Two neighboring β-strands of the target present open backbone, and beside them lies a greasy patch of aromatic and aliphatic side chains with acidic residues close by. The binder covers this surface with a two-stranded hairpin, a loop and a helix. The target is a DUF3047 domain-containing protein from Gammaproteobacteria, and the binder is a 71-residue minibinder. All structures and binding outcomes here are computed, not measured.

Target sequence: MDLQKTPYLNWSWRIDKKLAISNEKTKRGDDFSARIYLIVKGSWAFWQTRAINYVWANNSRVNTAWANPFTGGNVIMVAARSANDQTKHRYTEKRNVLKDFKNYLGEDIRFIDGLAIMTDTYNSEGEALSYYADIYFSEQ
Starting binder, the first reference: EIELKAKDGIKFVLFKLTEKTKPDGPEKEAESKTFAVKVNKQELILKIFNEFLSGKFDLSNYDKDDVEVLQ

Predicted starting complex, target first:
């Protein structure tokens, strides 16, 4: 995916309930009902992989960013939606990925190799349910 | 609409994005091999991403209790 041609990622998502998480920026609290990775694969080793992980935050305000607690600064978590937003309600997001990589990772990333949608409750009790739709890149 | 449901673990669907967006036209094909996985260790996520995107993923290299390919 060439970000110079289509720098905007669009998607819609919904979560059915909030996770009871109070420390989401830590390894123990890294559980999110909904998240999307944009991935630039590493050339020689997996720890060279760079990504932005847009999350539906449990605690953080929109645009809060932090280093992934498992990998460090090559993967930056960005709150695209907050805990104050409604469950069981579909929200549409639009992010300039080219700008976000520059702003959050300090890199001029042109090509995205992969996109992942993810739901996890690994470090918390319970069940997470999320829905994704209308995922596409656009010029504007 | 894609539904993801997880209990006591991590589930993801990974889409490999190609640079070939127009085999016969200007259409962007989001069609990529879907790769649905359950993972029990957060530290394996990036490794699996990199392996799949590089065409090097081999499930036999992983402990069955840590990684399960779905669907």
């Amino acid at each position: 995916m060439d970000l110079q041609k289509t720098p905007y990622l669009n998607w819609s998502w919904r979560i059915d309930k909030k996770l009871a998480i109070s420390n989401e920026k830590t390894k123990r609290g890294d559980d999110f009902s909904a998240r999307i990775y944009l991935i630039v694969k590493g050339s020689w080793a997996f720890w060279q992989t760079r990504a932005i992980n847009y999350v539906w935050a449990n605690n953080s305000r929109v645009n809060t960013a932090w280093a992934n607690p498992f990998t460090g600064g090559n993967v930056i978590m960005v709150a695209a939606r907050s805990a104050n937003d409604q469950t069981k309600h579909r929200y549409t997001e639009k992010r300039n990925v080219l700008k976000d990589f520059k702003n959050y990772l300090g890199e001029d990333i042109r090509f995205i190799d992969g996109l992942a949608i993810m739901t996890d409750t690994y470090n918390s009790e319970g069940e997470a349910l999320s829905y994704y739709a209308d995922i596409y890149f656009s010029e504007q | 609409e894609i539904e993801l449901k997880a209990k006591d673990g991590i589930k993801f669907v990974l889409f490999k994005l190609t640079e070939k967006t127009k085999p016969d036209g200007p259409e962007k094909e989001a069609e990529s091999k879907t790769f649905a996985v359950k993972v029990n260790k957060q530290e394996l996520i990036l490794k699996i991403f990199n392996e799949f995107l590089s065409g090097k993923f081999d499930l036999s290299n992983y402990d069955k209790d840590d990684v399960e390919v779905l669907q």

In the starting model, binder strand 1 (Ile2 to Lys7) pairs with target residues 128 to 132, and strand 2 (Ile10 to Phe15) pairs with target residues 115 to 119. The binder's helix lays Phe49 and Leu53 over the greasy patch, around target Tyr37, Ile39, Ala116 and Met118.

## Trial 1: positions 12 and 53

What happens when two greasy residues change together, Phe12 to Gln on strand 2 and Leu53 to Ile on the helix?

Prediction: The double mutant ranks far lower, so the reference stays. Phe12 lies against target Met118, whereas Gln12 only grazes Met118 and Thr119. Ile53 keeps target Ile39 and Asp113 but loses Lys41 and Gly114. A polar side chain probably suits Met118 poorly, though the pair leaves each swap's share unknown.

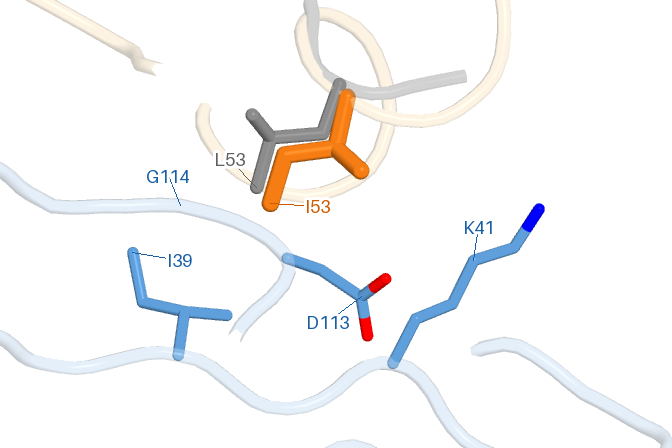
Close-up of Leu53 to Ile, with the old side chain gray, the new one orange, and target residues Ile39, Lys41, Asp113 and Gly114 blue. These views use one predicted model apiece and draw its polar contacts as dashes; the text goes by what most predictions agree on, which may be fewer bonds.

## Trial 2: position 4

Can Leu4, in the middle of strand 1, be trimmed by the swap Leu4 to Val?

Prediction: There is essentially no change in rank, and the reference is kept. Val4 still touches target Ile117, Thr119 and Tyr132 and keeps its backbone pairing with Ser130; only Met118 drops away. A slightly smaller greasy side chain seems to be enough here.

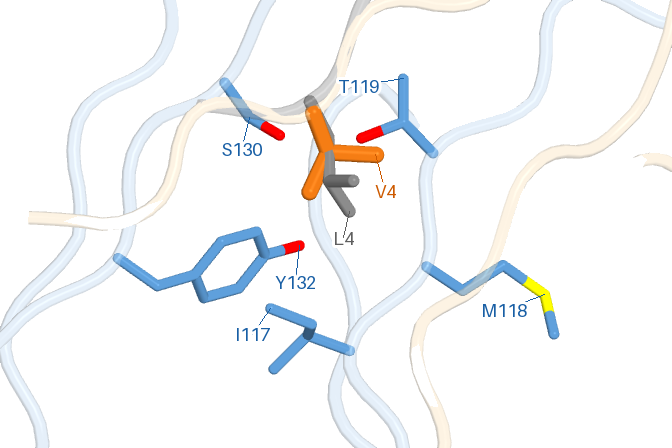
Close-up of Leu4 to Val, with target residues Ile117, Met118, Thr119, Ser130 and Tyr132.

## Trial 3: positions 14 and 41

How does the design respond to Leu14 to Ser on strand 2, combined with Lys41 to Arg in the loop before the helix?

Prediction: This mutant is disfavored by the calculation, and the reference is unchanged. Leu14 rests on target Ala116, while the small, polar Ser14 makes only slight contact there. Position 41 has little to lose, since Lys41 scarcely meets target Tyr122 and Arg41 settles on nothing. Elsewhere, Lys5 loses its salt bridge with target Glu127. Lost greasy contact at position 14 may contribute, but the swaps were not separated.

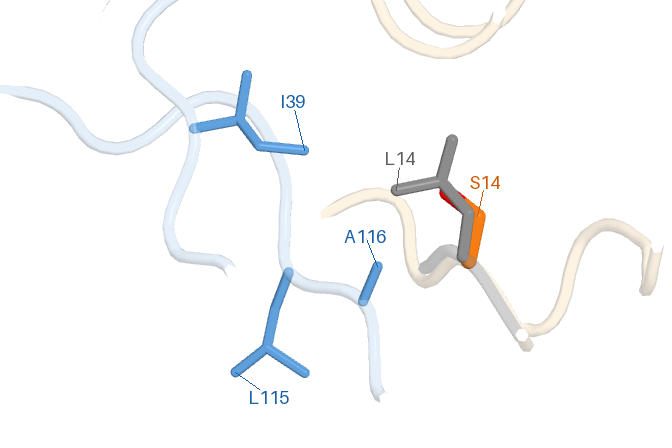
Close-up of Leu14 to Ser, with target residues Ile39, Leu115 and Ala116.

## Trial 4: positions 4 and 16

What if position 4 shrinks further, Leu4 to Ala, while Lys16 to Tyr adds an aromatic ring at the end of strand 2?

Prediction: The modelled interface deteriorates badly, and the reference stands. Ala4 keeps the backbone pairing with target Ser130 but touches only Tyr132, having lost Ile117, Met118 and Thr119. Tyr16 gains no more than faint contact with target Asp113 and Gly114. Ala is probably too small to fill the space Leu4 occupies, although Tyr16 could share the blame.

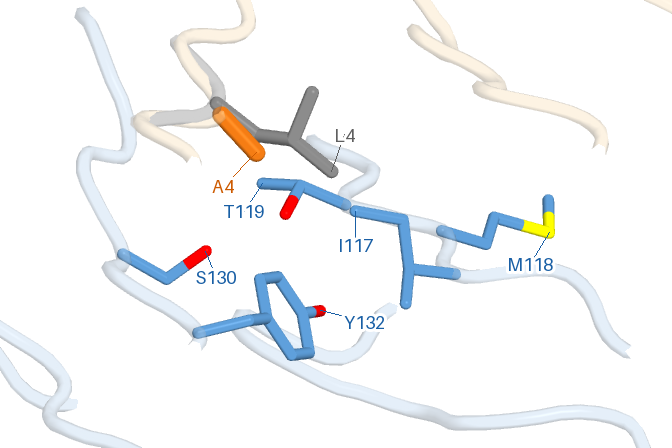
Close-up of Leu4 to Ala, with target residues Ile117, Met118, Thr119, Ser130 and Tyr132.

## Trial 5: positions 9 and 42

What do Gly9 to Asp, in the hairpin turn, and Gln42 to Pro, at the start of the helix, do together?

Prediction: The pair ranks higher and becomes the new reference. Asp9 keeps the backbone pairing with target Thr121 and adds one with Tyr122. Pro42 gives up Gln42's hydrogen bonds to target Asp30 and Asp120, but stays against Phe70 and gains Tyr122. The extra contact with Tyr122 may outweigh the lost hydrogen bonds; which swap matters more is unresolved.

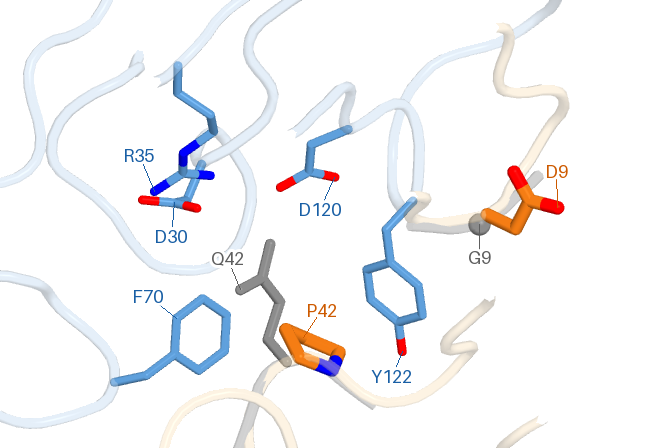
Close-up of Gly9 to Asp and Gln42 to Pro, with target residues Asp30, Arg35, Phe70, Asp120 and Tyr122.

## Trial 6: positions 3 and 12

Could a positive charge work on strand 2, with Phe12 to Arg joined by Glu3 to Thr on strand 1?

Prediction: The mutant ranks far lower, and the reference remains. Arg12 merely brushes target Met118 and Thr119, where Phe12 had settled on Met118. Thr3 keeps Tyr131 but loses Leu129. Asp9 also loses its backbone pairing with target Thr121 and Tyr122. A charged side chain is likely a poor partner for Met118, but Thr3 changed too.

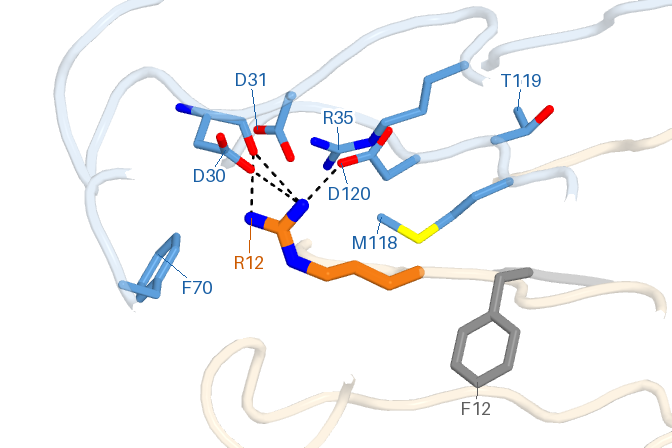
Close-up of Phe12 to Arg, the old binder laid onto the new pose, with target residues Asp30, Asp31, Arg35, Phe70, Met118, Thr119 and Asp120.

## Trial 7: positions 4 and 49

Do other greasy residues serve as well, with Leu4 to Met on strand 1 and Phe49 to Val on the helix?

Prediction: The double mutant is expected to reduce affinity, and the reference holds. Met4 keeps target Ile117, Tyr132 and the Ser130 pairing, losing Met118. Position 49 changes more: Phe49 spans target Tyr37, Ile39, Ala116 and Met118, while Val49 reaches only Ile39. Lost bulk at 49 is a plausible cause, not an isolated one.

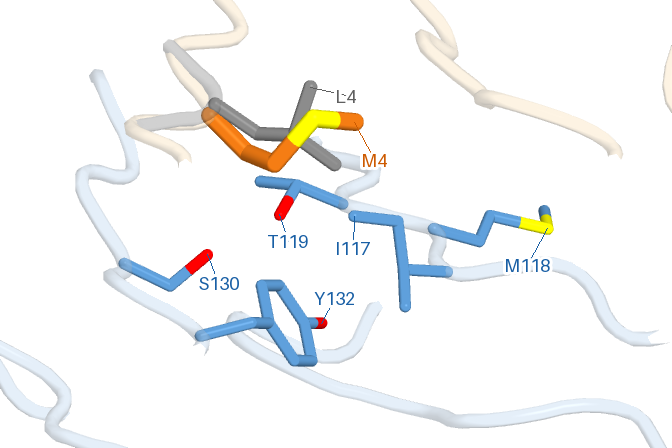
Close-up of Leu4 to Met, with target residues Ile117, Met118, Thr119, Ser130 and Tyr132.

## Trial 8: positions 49 and 53

Can the helix manage with aliphatic alternatives at both greasy positions, Phe49 to Leu and Leu53 to Ile?

Prediction: It ranks lower, leaving the reference in place. Leu49 holds on to target Tyr37 and Ile39 but loses Ala116 and Met118. Ile53 keeps Ile39 and Asp113 while losing Lys41 and Gly114. The helix probably covers the greasy patch less fully, with both swaps possibly contributing.

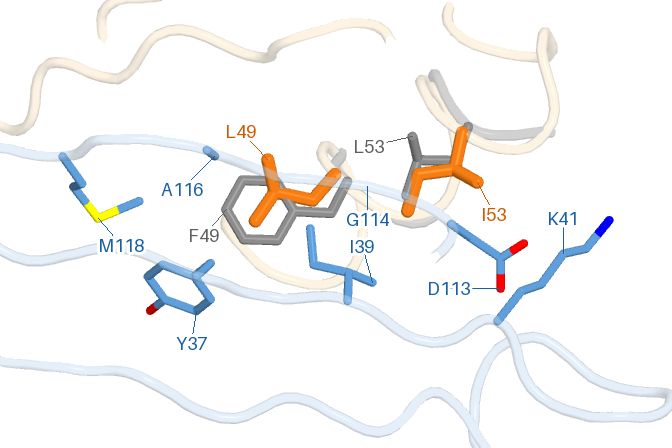
Close-up of Leu53 to Ile and Phe49 to Leu, with target residues Tyr37, Ile39, Lys41, Asp113, Gly114, Ala116 and Met118.

## Trial 9: positions 9 and 50

What follows from returning the turn to its earlier residue, Asp9 to Gly, while Asn50 to Asp adds a negative charge on the helix?

Prediction: The calculation disfavors this mutant, and the reference is retained. Gly9 keeps its backbone hydrogen bonds with target Thr121 but loses the one with Tyr122. Asp50 still hydrogen-bonds to Thr49 but no longer rests on Phe46, and neighboring Lys47 loses Phe46 as well. Either site could account for the drop.

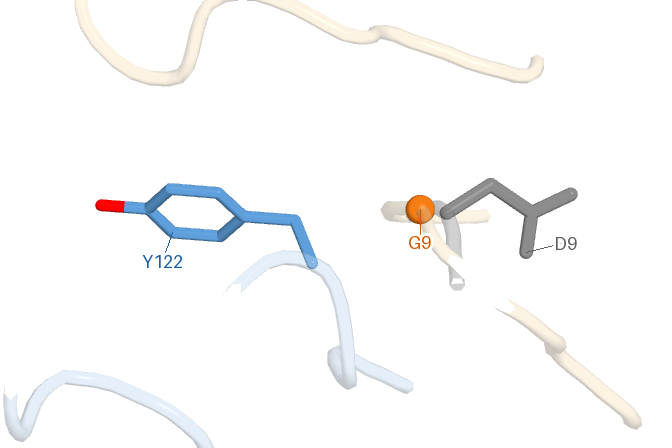
Close-up of Asp9 to Gly, with target residue Tyr122.

## Trial 10: positions 9 and 10

Will the hairpin tolerate two longer acids side by side, Asp9 to Glu and Ile10 to Glu?

Prediction: The modelled interface deteriorates sharply, so the reference does not move. Ile10 had lain against target Met118, Asp120 and Tyr122; Glu10 loses all three and pairs through its backbone with Thr121 instead. Lys11 loses its backbone pairing with Thr119, and Phe12 loses Met118. Glu10 brings negative charge near target Asp120, a likely handicap, though Glu9 changed alongside it.

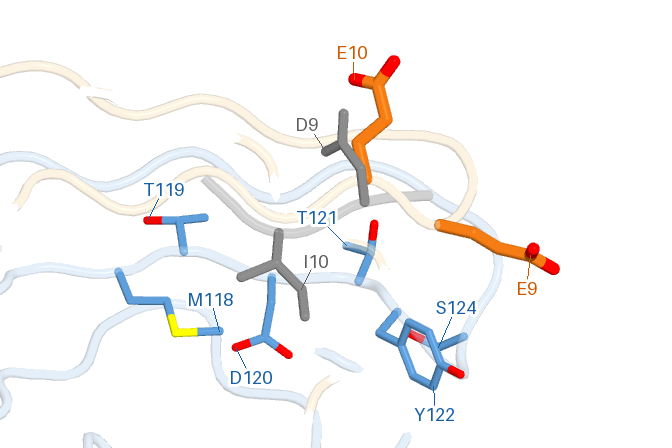
Close-up of Asp9 to Glu and Ile10 to Glu, with target residues Met118, Thr119, Asp120, Thr121, Tyr122 and Ser124.

## Trial 11: position 11

Does the charge at position 11 on strand 2 matter, tested by Lys11 to Val?

Prediction: The rank is practically level, and the reference stays put. Both Lys11 and Val11 make the same contact, a backbone pairing with target Thr119. The side chain therefore appears to add little.

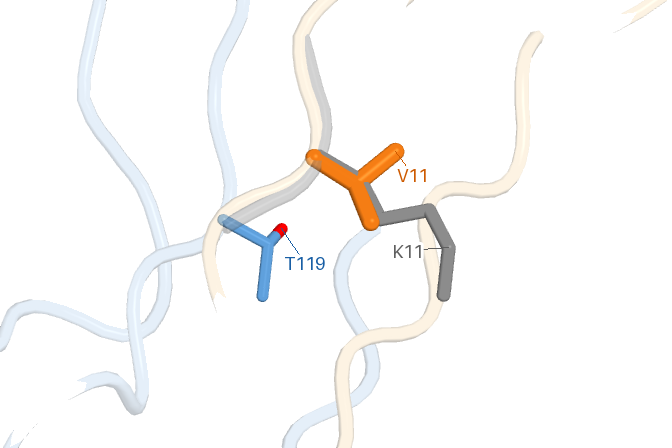
Close-up of Lys11 to Val, with target residue Thr119.

## Trial 12: position 25

What does Gly25 to Leu do in the long loop, at a position with no steady target contact?

Prediction: This single swap is expected to enhance affinity, and the mutant is the new reference. Leu25 forms a backbone pairing with target Ile135. The loop also gains contacts elsewhere: Thr18 pairs with target Met1 through the backbone, Thr21 touches Met1, and Pro23 meets Thr6. Replacing flexible Gly may help the loop settle against the target.

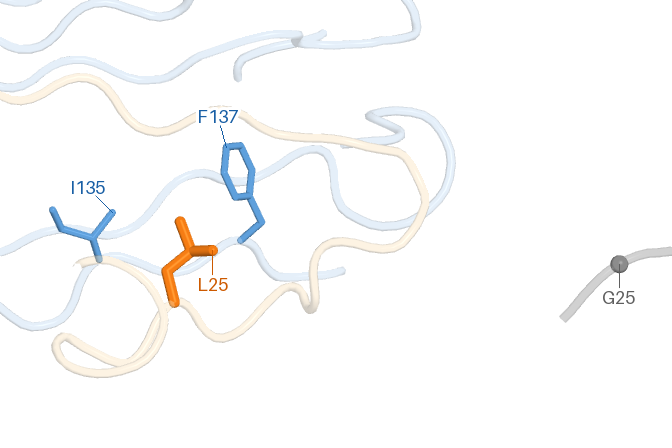
Close-up of Gly25 to Leu, the old binder laid onto the new pose, with target residues Ile135 and Phe137.

## Trial 13: positions 1 and 8

Can two acids go at once, Glu1 to Gln at the chain's start and Asp8 to Ser in the turn?

Prediction: The mutant scarcely differs in rank, and the reference carries on. Gln1 still rests on target Tyr131. Ser8 keeps the backbone hydrogen bond to Thr121 and adds a backbone pairing with Gly126, while Glu3 loses Leu129. Neither negative charge looks essential in this pairing.

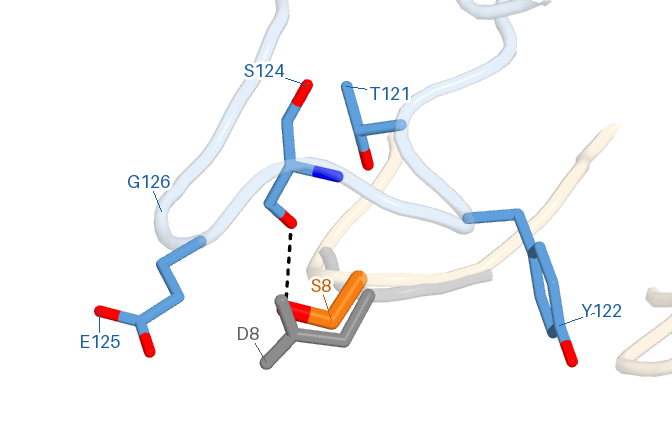
Close-up of Asp8 to Ser, with target residues Thr121, Tyr122, Ser124, Glu125 and Gly126.

## Trial 14: position 3

Is an aromatic ring useful on strand 1, with Glu3 to Tyr?

Prediction: The calculation sees no real difference, and the reference is not replaced. Tyr3 touches the same target residues as Glu3, Leu129 and Tyr131. The unchanged contacts fit the unchanged rank.

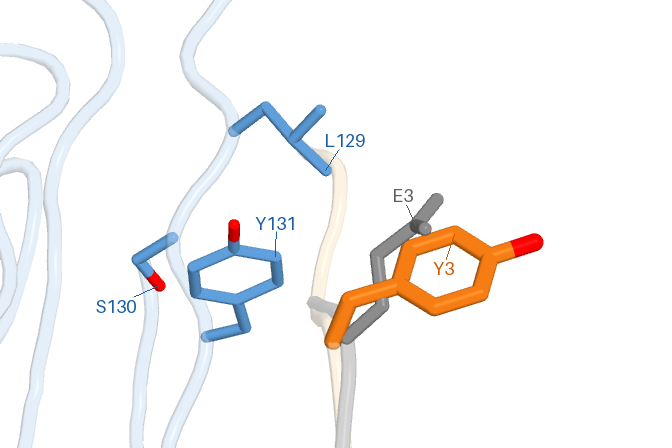
Close-up of Glu3 to Tyr, with target residues Leu129, Ser130 and Tyr131.

## Trial 15: position 53

How does the greasy end of the helix take a negative charge, Leu53 to Glu?

Prediction: This lone swap ranks far lower, and the reference survives. Glu53 loses target Ile39 and Gly114, keeps Lys41 and Asp113, and places its charge near that like-charged Asp113. Repulsion and lost greasy contact together offer a likely reason. Several loop contacts, including Thr18's pairing with target Met1, vanish too.

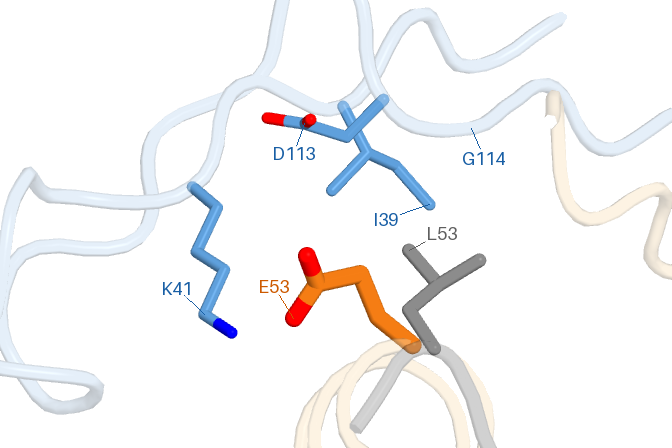
Close-up of Leu53 to Glu, with target residues Ile39, Lys41, Asp113 and Gly114.

## Trial 16: positions 5 and 14

What comes of Lys5 to Arg on strand 1, which preserves charge, with Leu14 to Asn on strand 2, which does not preserve greasiness?

Prediction: The pair is strongly disfavored, and the reference persists. Arg5 retains the salt bridge with target Glu127 and the contact with Leu129. Asn14 just skims Leu115 and Ala116, where Leu14 rested on Ala116. The polar Asn is the likelier weakness, but this trial cannot prove it.

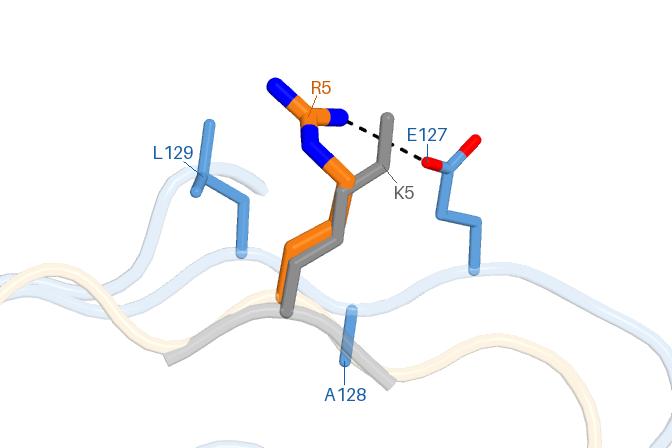
Close-up of Lys5 to Arg, with target residues Glu127, Ala128 and Leu129.

## Trial 17: positions 1 and 13

What happens when Glu1 to Met adds a greasy side chain at the chain's start, and Val13 to Gln puts a polar one on strand 2?

Prediction: The modelled interface improves, and this mutant becomes the reference. Met1 still meets target Tyr131, and Gln13 keeps both its contact and its backbone pairing with Ile117. Meanwhile Ile10 and Pro42 lose Tyr122, and Leu14 loses Ala116. The contacts do not explain the gain, nor show which swap brings it.

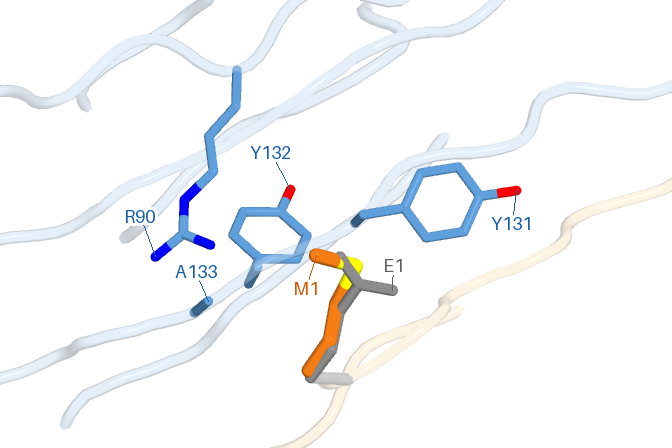
Close-up of Glu1 to Met, with target residues Arg90, Tyr131, Tyr132 and Ala133.

## The overall best

The last reference is the best design overall, predicted to rank far above the start. It carries Glu1 to Met, Gly9 to Asp, Val13 to Gln, Gly25 to Leu and Gln42 to Pro.

Final binder: MIELKAKDDIKFQLFKLTEKTKPDLPEKEAESKTFAVKVNKPELILKIFNEFLSGKFDLSNYDKDDVEVLQ

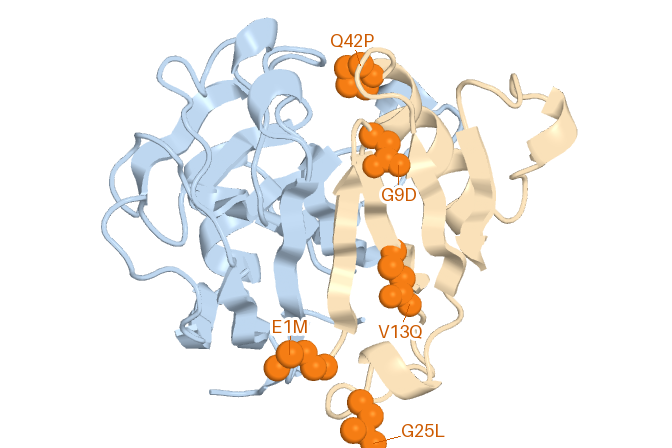
The whole final complex, target pale blue and binder pale orange, with side chains that differ from the start as orange spheres.

## What this target wants from a binder

The predictions favor a hairpin that pairs with both target strands, backed by a greasy helix. At position 53, Leu is preferred: Glu alone ranks far lower, near target Asp113, and Ile appears only in losing pairs. Position 49 seems to want the broad Phe, since Val and Leu both lose contacts, though never tested alone.

On the strands, position 4 accepts Val as well as Leu; Ala and Met fall in losing pairs. Position 12 seems to need a greasy side chain against target Met118, because Gln and Arg both accompany large drops. Ile is the safer choice at 10, and Leu at 14, with the same caution about paired swaps. The best design loses Leu14's contact with Ala116, so that contact alone does not decide rank.

Some positions are forgiving: 11 takes Val, and 3 takes Tyr, with little change. In the loops, Leu25 is the clearest gain, made alone and joined to target Ile135 through its backbone. Asp9 with Pro42, and Met1 with Gln13, are favored as pairs only. Above all, the predictions advise against placing polar or charged side chains where the binder meets the greasy patch, and against adding negative charge beside the target's acids.